The binder covered a largely hydrophobic patch on the transcription antitermination protein RfaH from Hyphomicrobium. Strands, loops and a helix of the target met there, presenting several aromatic rings with charged side chains around them. Nothing was measured in a lab: all structures were computed, and each effect was judged from the predicted interface.

Target sequence: MSEVRLTDTRNKAWLAVNTQPHRESLAIENLKRQEYLSYCPMVRKRMVRREVLRPMFSGYIFVGLDPSQRWHPVHSTLGVRRILSFGGAPSLVADEFIQALKAREIDGAVIRPANPYEIGQKVRVTAGPFDGIIASIVDMNEADRIVVLFELLGRNAKANIDIRSLASLDM

Starting binder sequence: SSEEVEKELKKFLKVFAGKKADELFELIKSLIENGQSVDSIVKIIEKRIPKKLNEDEIMMLKILVLRLKKVIDEERRRQ

The starting binder made most of its contacts through its fourth helix, from Asp56, paired with target Arg82, to Lys70, resting on target Ala100. Each mutant was built on and compared with the template, meaning the best design up to that point.

The first mutant combined Lys62Glu, Arg67Trp, Lys69His and Arg77Met, all on the binder's fourth helix. Arg67 had lain against target Phe97, Lys62 had grazed target Met56 and Phe57, and the other two had no lasting contact. Predicted binding was improved, and this mutant became the template. Trp67 spread over target Val93, Ala94 and Phe97, His69 hydrogen-bonded to target Arg164, and Glu62 settled against target Phe57, while Met77 stayed free. The broad indole probably covered this nonpolar surface better than arginine had, although no single replacement could be credited.

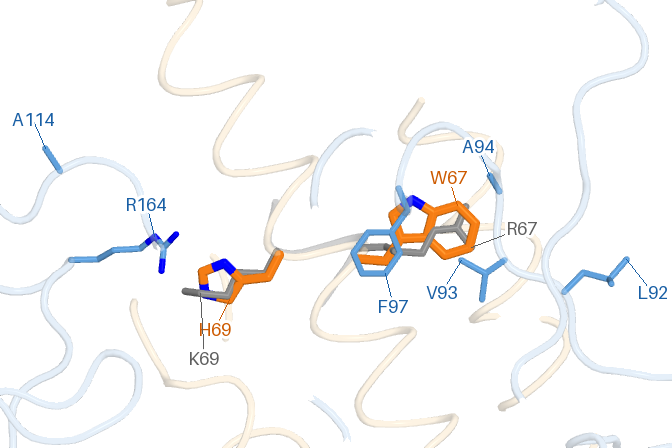
Arg67Trp and Lys69His near target Val93, Ala94, Phe97 and Arg164, with old side chains in gray, new ones in orange and target residues in blue. Dashes in these pictures mark polar contacts in a single prediction; some don't hold up in repeat predictions, and the text doesn't count them.

Glu57Val was tried alone, at a fourth-helix position that had no steady partner in this template. Predicted affinity was much lower, and the replacement was dropped. Val57 reached target Phe86, but the binder shifted and its His69 lost the hydrogen bond to target Arg164. The rearrangement may have cost more than the small hydrophobic contact returned.

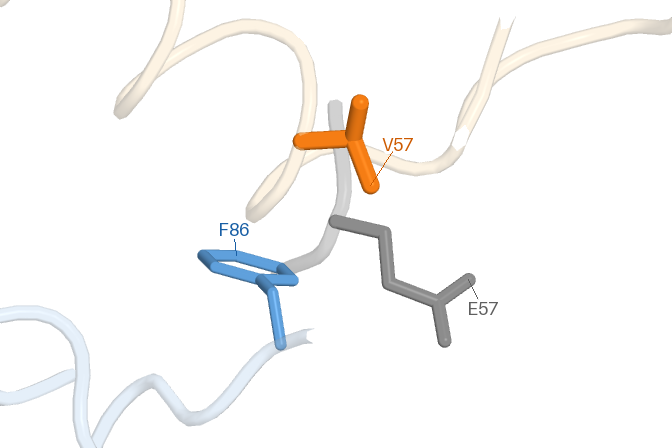
Glu57Val beside target Phe86.

The next mutant paired the reversion Glu62Lys with Lys70Tyr. Binder Glu62 had rested on target Phe57, while Lys70 had touched target Phe97 and sat near the like charge of target Arg104. The pair was predicted to stabilize the complex and was carried forward. Tyr70 lay among target Phe97, Ala100, Leu101 and Arg104, whereas Lys62 made no steady contact. The binder also moved, giving up its contacts with target Arg164. Tyrosine plausibly filled a nonpolar site while removing a charge repulsion, though its effect was not separated from that of the reversion.

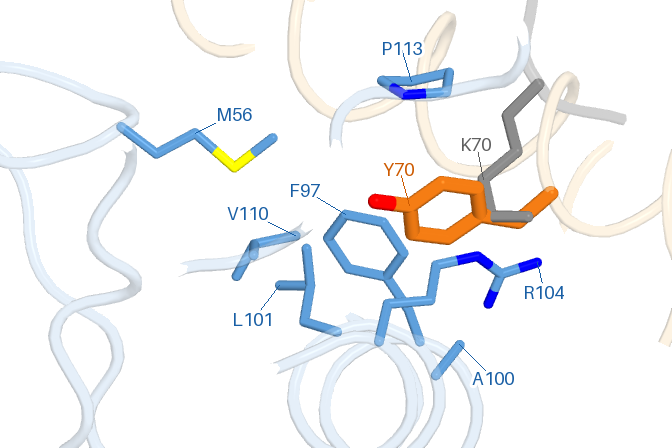
Lys70Tyr among target Phe97, Ala100, Leu101 and Arg104.

Met60Ala, Leu66Val, Trp67Glu and Tyr70Lys were then made together along the contact face of the helix. Met60 had touched target Leu84, Phe86 and Ser91. The other three had surrounded target Phe97, with Trp67 also hydrogen-bonded to target Glu96. Predicted binding was sharply reduced, so the template stood. The mutant could not be placed reliably on the target. Losing so much hydrophobic surface at once was a likely cause, perhaps worsened by bringing glutamate near target Glu96 and lysine near target Arg104.

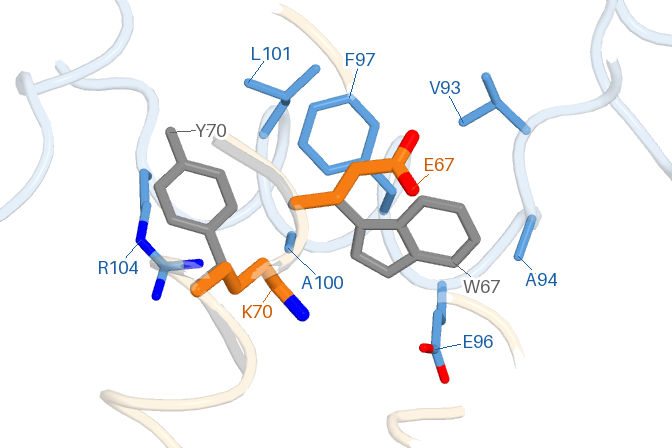
Tyr70Lys and Trp67Glu with target Val93, Glu96, Phe97 and Arg104.

Another mutant carried Glu4Asp on the first helix, with Glu57Trp, Ile63Phe and Tyr70Ser on the fourth. Glu4 had been near target Glu96, and Glu57 against target Phe86. Ile63 had fitted between target Phe57, Phe62 and Phe97, and Tyr70 had covered the target helix. This set was expected to reduce affinity greatly and was discarded. No dependable binding arrangement emerged. Serine would have left the tyrosine site mostly empty, and the two larger rings might have crowded the interface, but these possibilities could not be told apart.

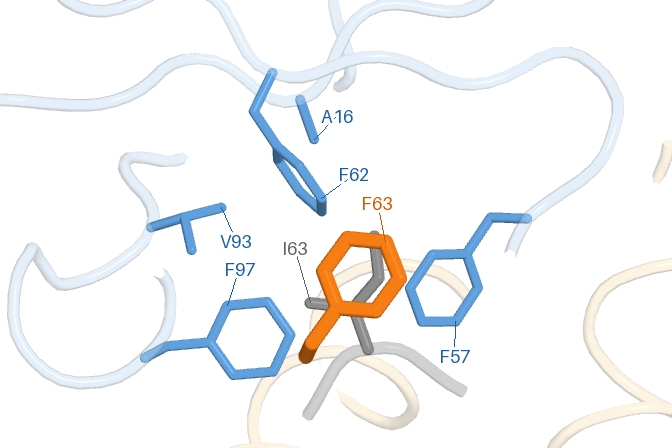
Ile63Phe with target Phe57, Phe62 and Phe97.

Phe16Val and Leu66Trp shrank one hydrophobic side chain and enlarged another. Phe16, on the binder's first helix, had leaned on target Phe86, and Leu66 on target Phe97. Predicted binding was essentially unchanged, and the template was kept. Val16 no longer reached the target, Trp66 lay on target Met56 and Phe57, and in the shifted complex binder Asp73 formed a salt bridge with target Arg164. Gains and losses may have cancelled, or neither position may have mattered much.

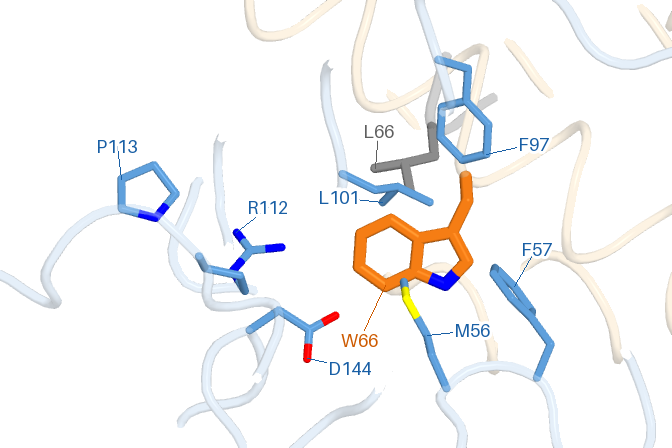
Leu66Trp near target Met56, Phe57 and Phe97.

Glu4Val removed the binder carboxylate that had sat close to target Glu96. Predicted affinity stayed about the same, and the replacement was not adopted. Val4 had no steady contact, although a salt bridge appeared elsewhere, between binder Glu74 and target Arg104. Any repulsion between the two glutamates was probably weak, as is common for flexible charges at the edge of an interface.

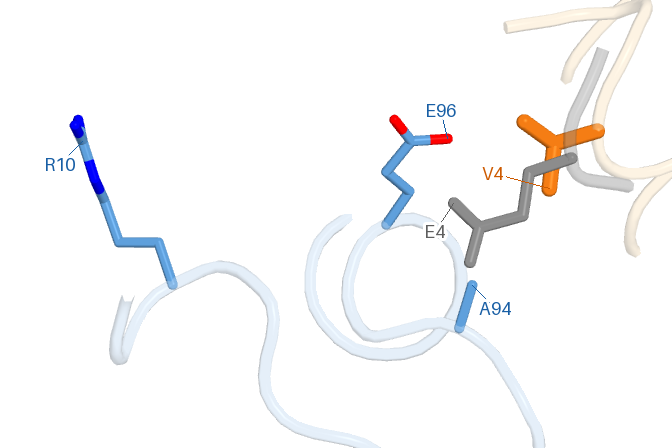
Glu4Val with target Arg10, Ala94 and Glu96.

Asp56Ile and Met59Lys altered the near end of the fourth helix. Asp56 had formed a hydrogen bond with target Tyr60 and a salt bridge with target Arg82, while Met59 had lain across target Phe57 and Tyr60. The two replacements were predicted to destabilize the complex severely and were set aside. The binder's position became too uncertain for contacts to be read. Isoleucine could make neither polar interaction, and lysine brought a charge to an aromatic surface that methionine had covered, so either could have been responsible.

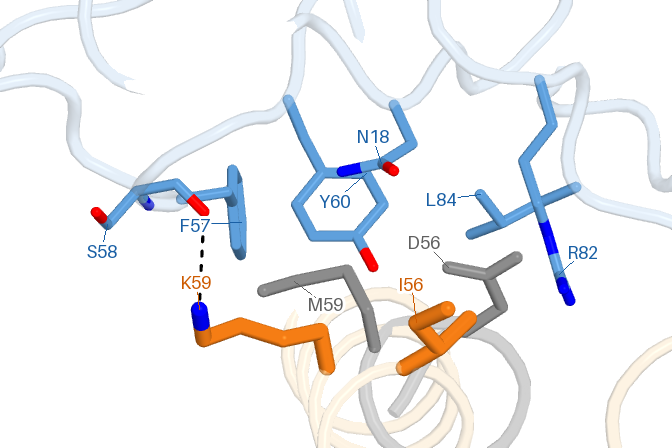
Asp56Ile and Met59Lys with target Phe57, Tyr60, Arg82 and Leu84.

Ser40Ala, Glu55Asn, Asp56Asn and Ile63Phe followed. Ser40, on the binder's third helix, had no steady contact, and Glu55 had only brushed target Tyr60. Asp56 had held target Tyr60 and Arg82, and Ile63 had occupied the target's phenylalanine cluster. Predicted affinity was far lower, leaving the template in place. Ala40 and Asn55 gained nothing, and Asn56 kept the hydrogen bond but lost the salt bridge. Phe63 touched target Ala16, Phe57 and Phe62 but not Phe97. A poorly fitting ring, the removal of two negative charges near target Arg82, or both could have explained the decline.

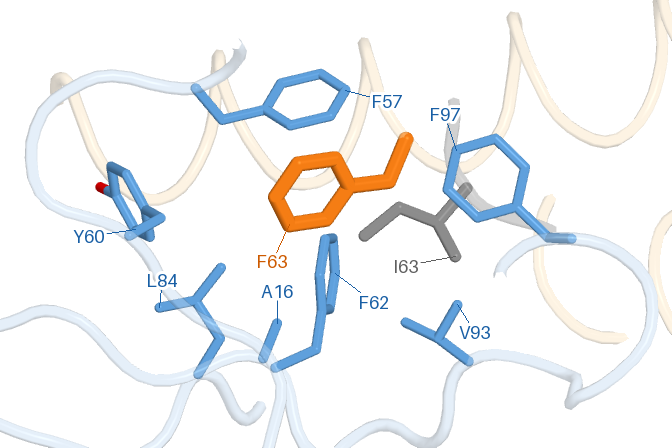
Ile63Phe among target Ala16, Phe57, Phe62 and Phe97.

Gly35Phe placed a ring in a binder loop, where glycine had made no regular contact with the target. No appreciable change in affinity was predicted, and the template retained glycine. Phe35 found no partner either, so the added hydrophobic surface presumably contributed nothing to the interface.

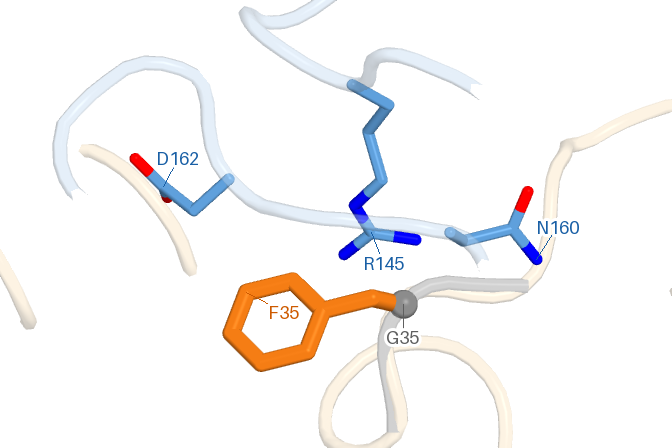
Gly35Phe with target Arg145, Asn160 and Asp162.

Glu57Val was tried again, now in the template containing Lys62 and Tyr70, where Glu57 had rested against target Phe86. Here the replacement was expected to enhance affinity, and the mutant became the template. Val57 kept the contact with target Phe86 as the binder shifted. Binder Trp67 gained contact with target Glu96 and binder Glu74 paired with target Arg104, while binder Phe12 and Met60 lost some contacts. Valine suits an aromatic neighbor, but it had touched the same ring when predicted binding fell. The difference therefore seemed to lie in how the rest of each template accommodated the movement.

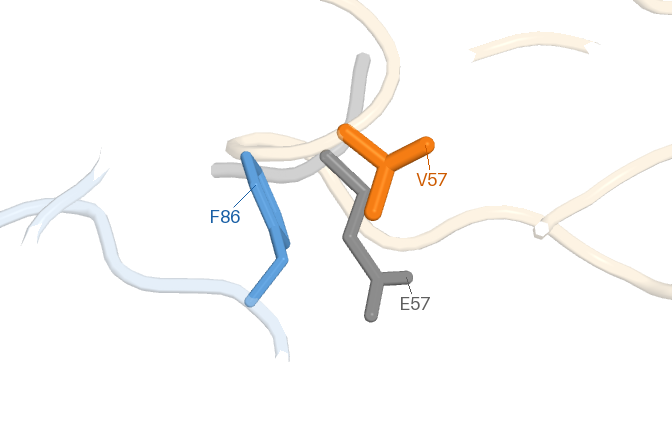
Glu57Val next to target Phe86.

Met59Trp, Ile63Glu, His69Leu and Val71Arg were introduced into that template's fourth helix. Met59 had covered target Phe57 and Tyr60, and Ile63 had sat in the phenylalanine cluster. His69 had touched target Pro113, and Val71 had skimmed target Glu96. A large loss of affinity was predicted, and none was kept. The binder adopted a different arrangement, with Trp59 over target Phe97 and Leu101, Glu63 paired with target Arg112, Leu69 on target Phe86, and Arg71 free. Burying a carboxylate among phenylalanines is costly, which may have disfavored the original arrangement, as may the bulk of tryptophan.

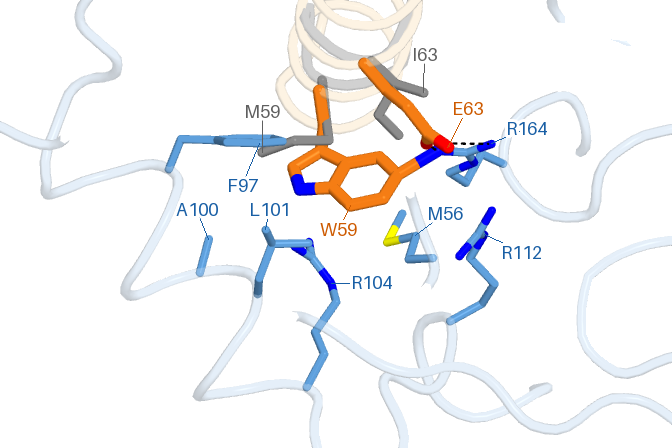
Met59Trp and Ile63Glu with target Met56, Phe97, Leu101 and Arg112.

The next set was Asp56Asn, Met60Gly, Trp67Gln and His69Lys. Asp56 had engaged target Tyr60, Arg82 and Leu84, and Met60 had touched target Phe86. Trp67 had covered target Ala94, Glu96 and Phe97, and His69 had met target Pro113. Predicted binding was about level with that of the template, which was retained. Asn56 preserved the hydrogen bond without the salt bridge, Gly60 made only glancing contact, and Lys69 had no steady partner. Gln67 lay on target Val93 and Phe97 and hydrogen-bonded to the backbone of target Ala94. The binder shifted, bringing its Glu8, Phe12 and Val15 onto target Leu92, Phe86 and Gly87, respectively, which may have offset the losses.

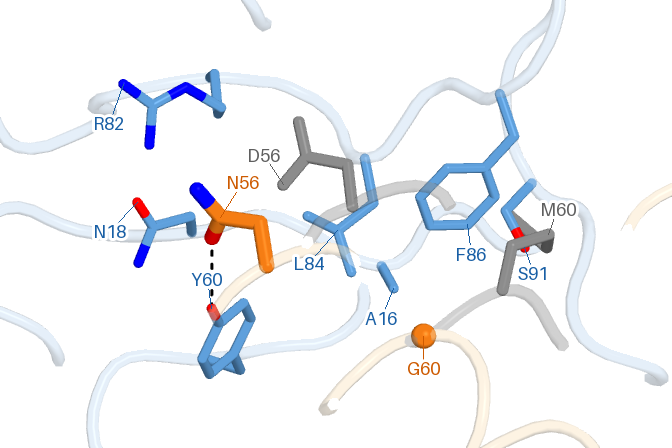
Asp56Asn and Met60Gly with target Tyr60, Arg82, Leu84 and Phe86.

Asp56Glu, Lys62Leu, Tyr70Trp and Glu74Ile spanned the fourth helix. Asp56 and Glu74 had formed salt bridges with target Arg82 and Arg104, respectively. Lys62 had touched target Phe57, and Tyr70 had nestled among target Phe97, Ala100, Leu101, Arg104 and Pro113. The combination was predicted to destabilize the complex strongly and was rejected. With no reliable placement of the binder, the cause remained open. Glutamate and tryptophan might have been too large for their sites despite their similar chemistry, and isoleucine could not maintain a salt bridge.

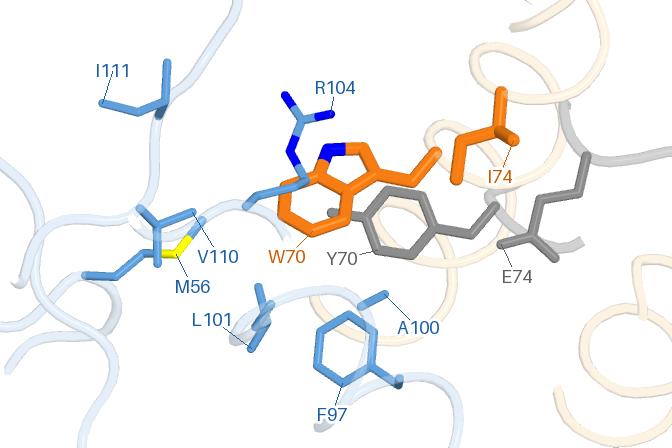
Tyr70Trp and Glu74Ile with target Phe97, Ala100, Leu101 and Arg104.

Phe16Leu replaced the first-helix ring that had leaned on target Phe86. Predicted affinity hardly moved, and the template stayed as it was. Leu16 lost the contact, but binder Phe12 took up a position against the same target ring, probably compensating.

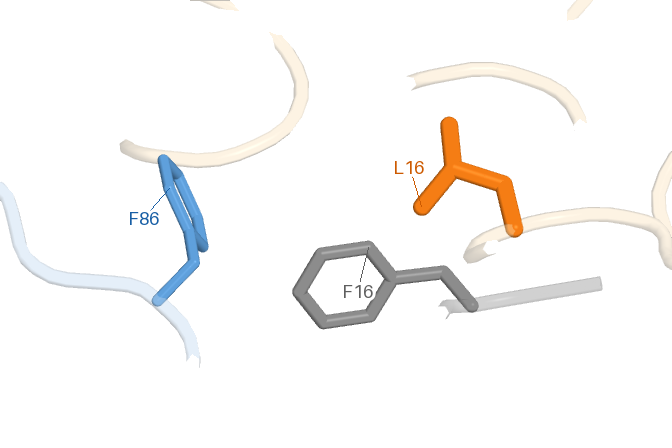
Phe16Leu near target Phe86.

The best design overall was the template carrying Glu57Val, Arg67Trp, Lys69His, Lys70Tyr and Arg77Met. Its predicted affinity was much higher than that of the starting binder, and its interface was modelled with confidence.

Final binder sequence: SSEEVEKELKKFLKVFAGKKADELFELIKSLIENGQSVDSIVKIIEKRIPKKLNEDVIMMLKILVLWLHYVIDEERMRQ

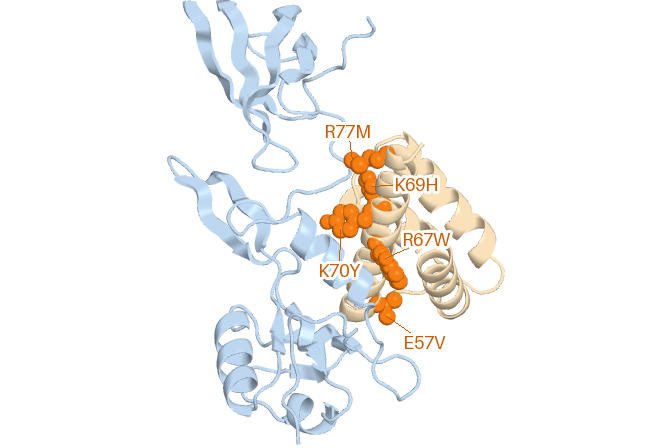
The final complex, with the target in pale blue, the binder in pale orange and side chains that differ from the start as orange spheres.

The predictions favored a helix that laid hydrophobic side chains across target Phe57, Phe62 and Phe97. Its core was binder Met59, Ile63 and Tyr70: a flexible nonpolar chain, a compact branched one, and an aromatic ring beside target Arg104. Binder position 67 suited tryptophan, although glutamine, also able to pack and hydrogen-bond, was tolerated in one combination. Position 56 favored a short hydrogen-bonding partner for target Tyr60, with aspartate adding a salt bridge. Valine at binder position 57 helped only in the template with Lys62 and Tyr70, while positions 4, 16 and 35 offered little. The changes to avoid, each seen only alongside others, were charge or extra bulk at binder positions 59 and 63, isoleucine or glutamate at 56, and replacement of Tyr70.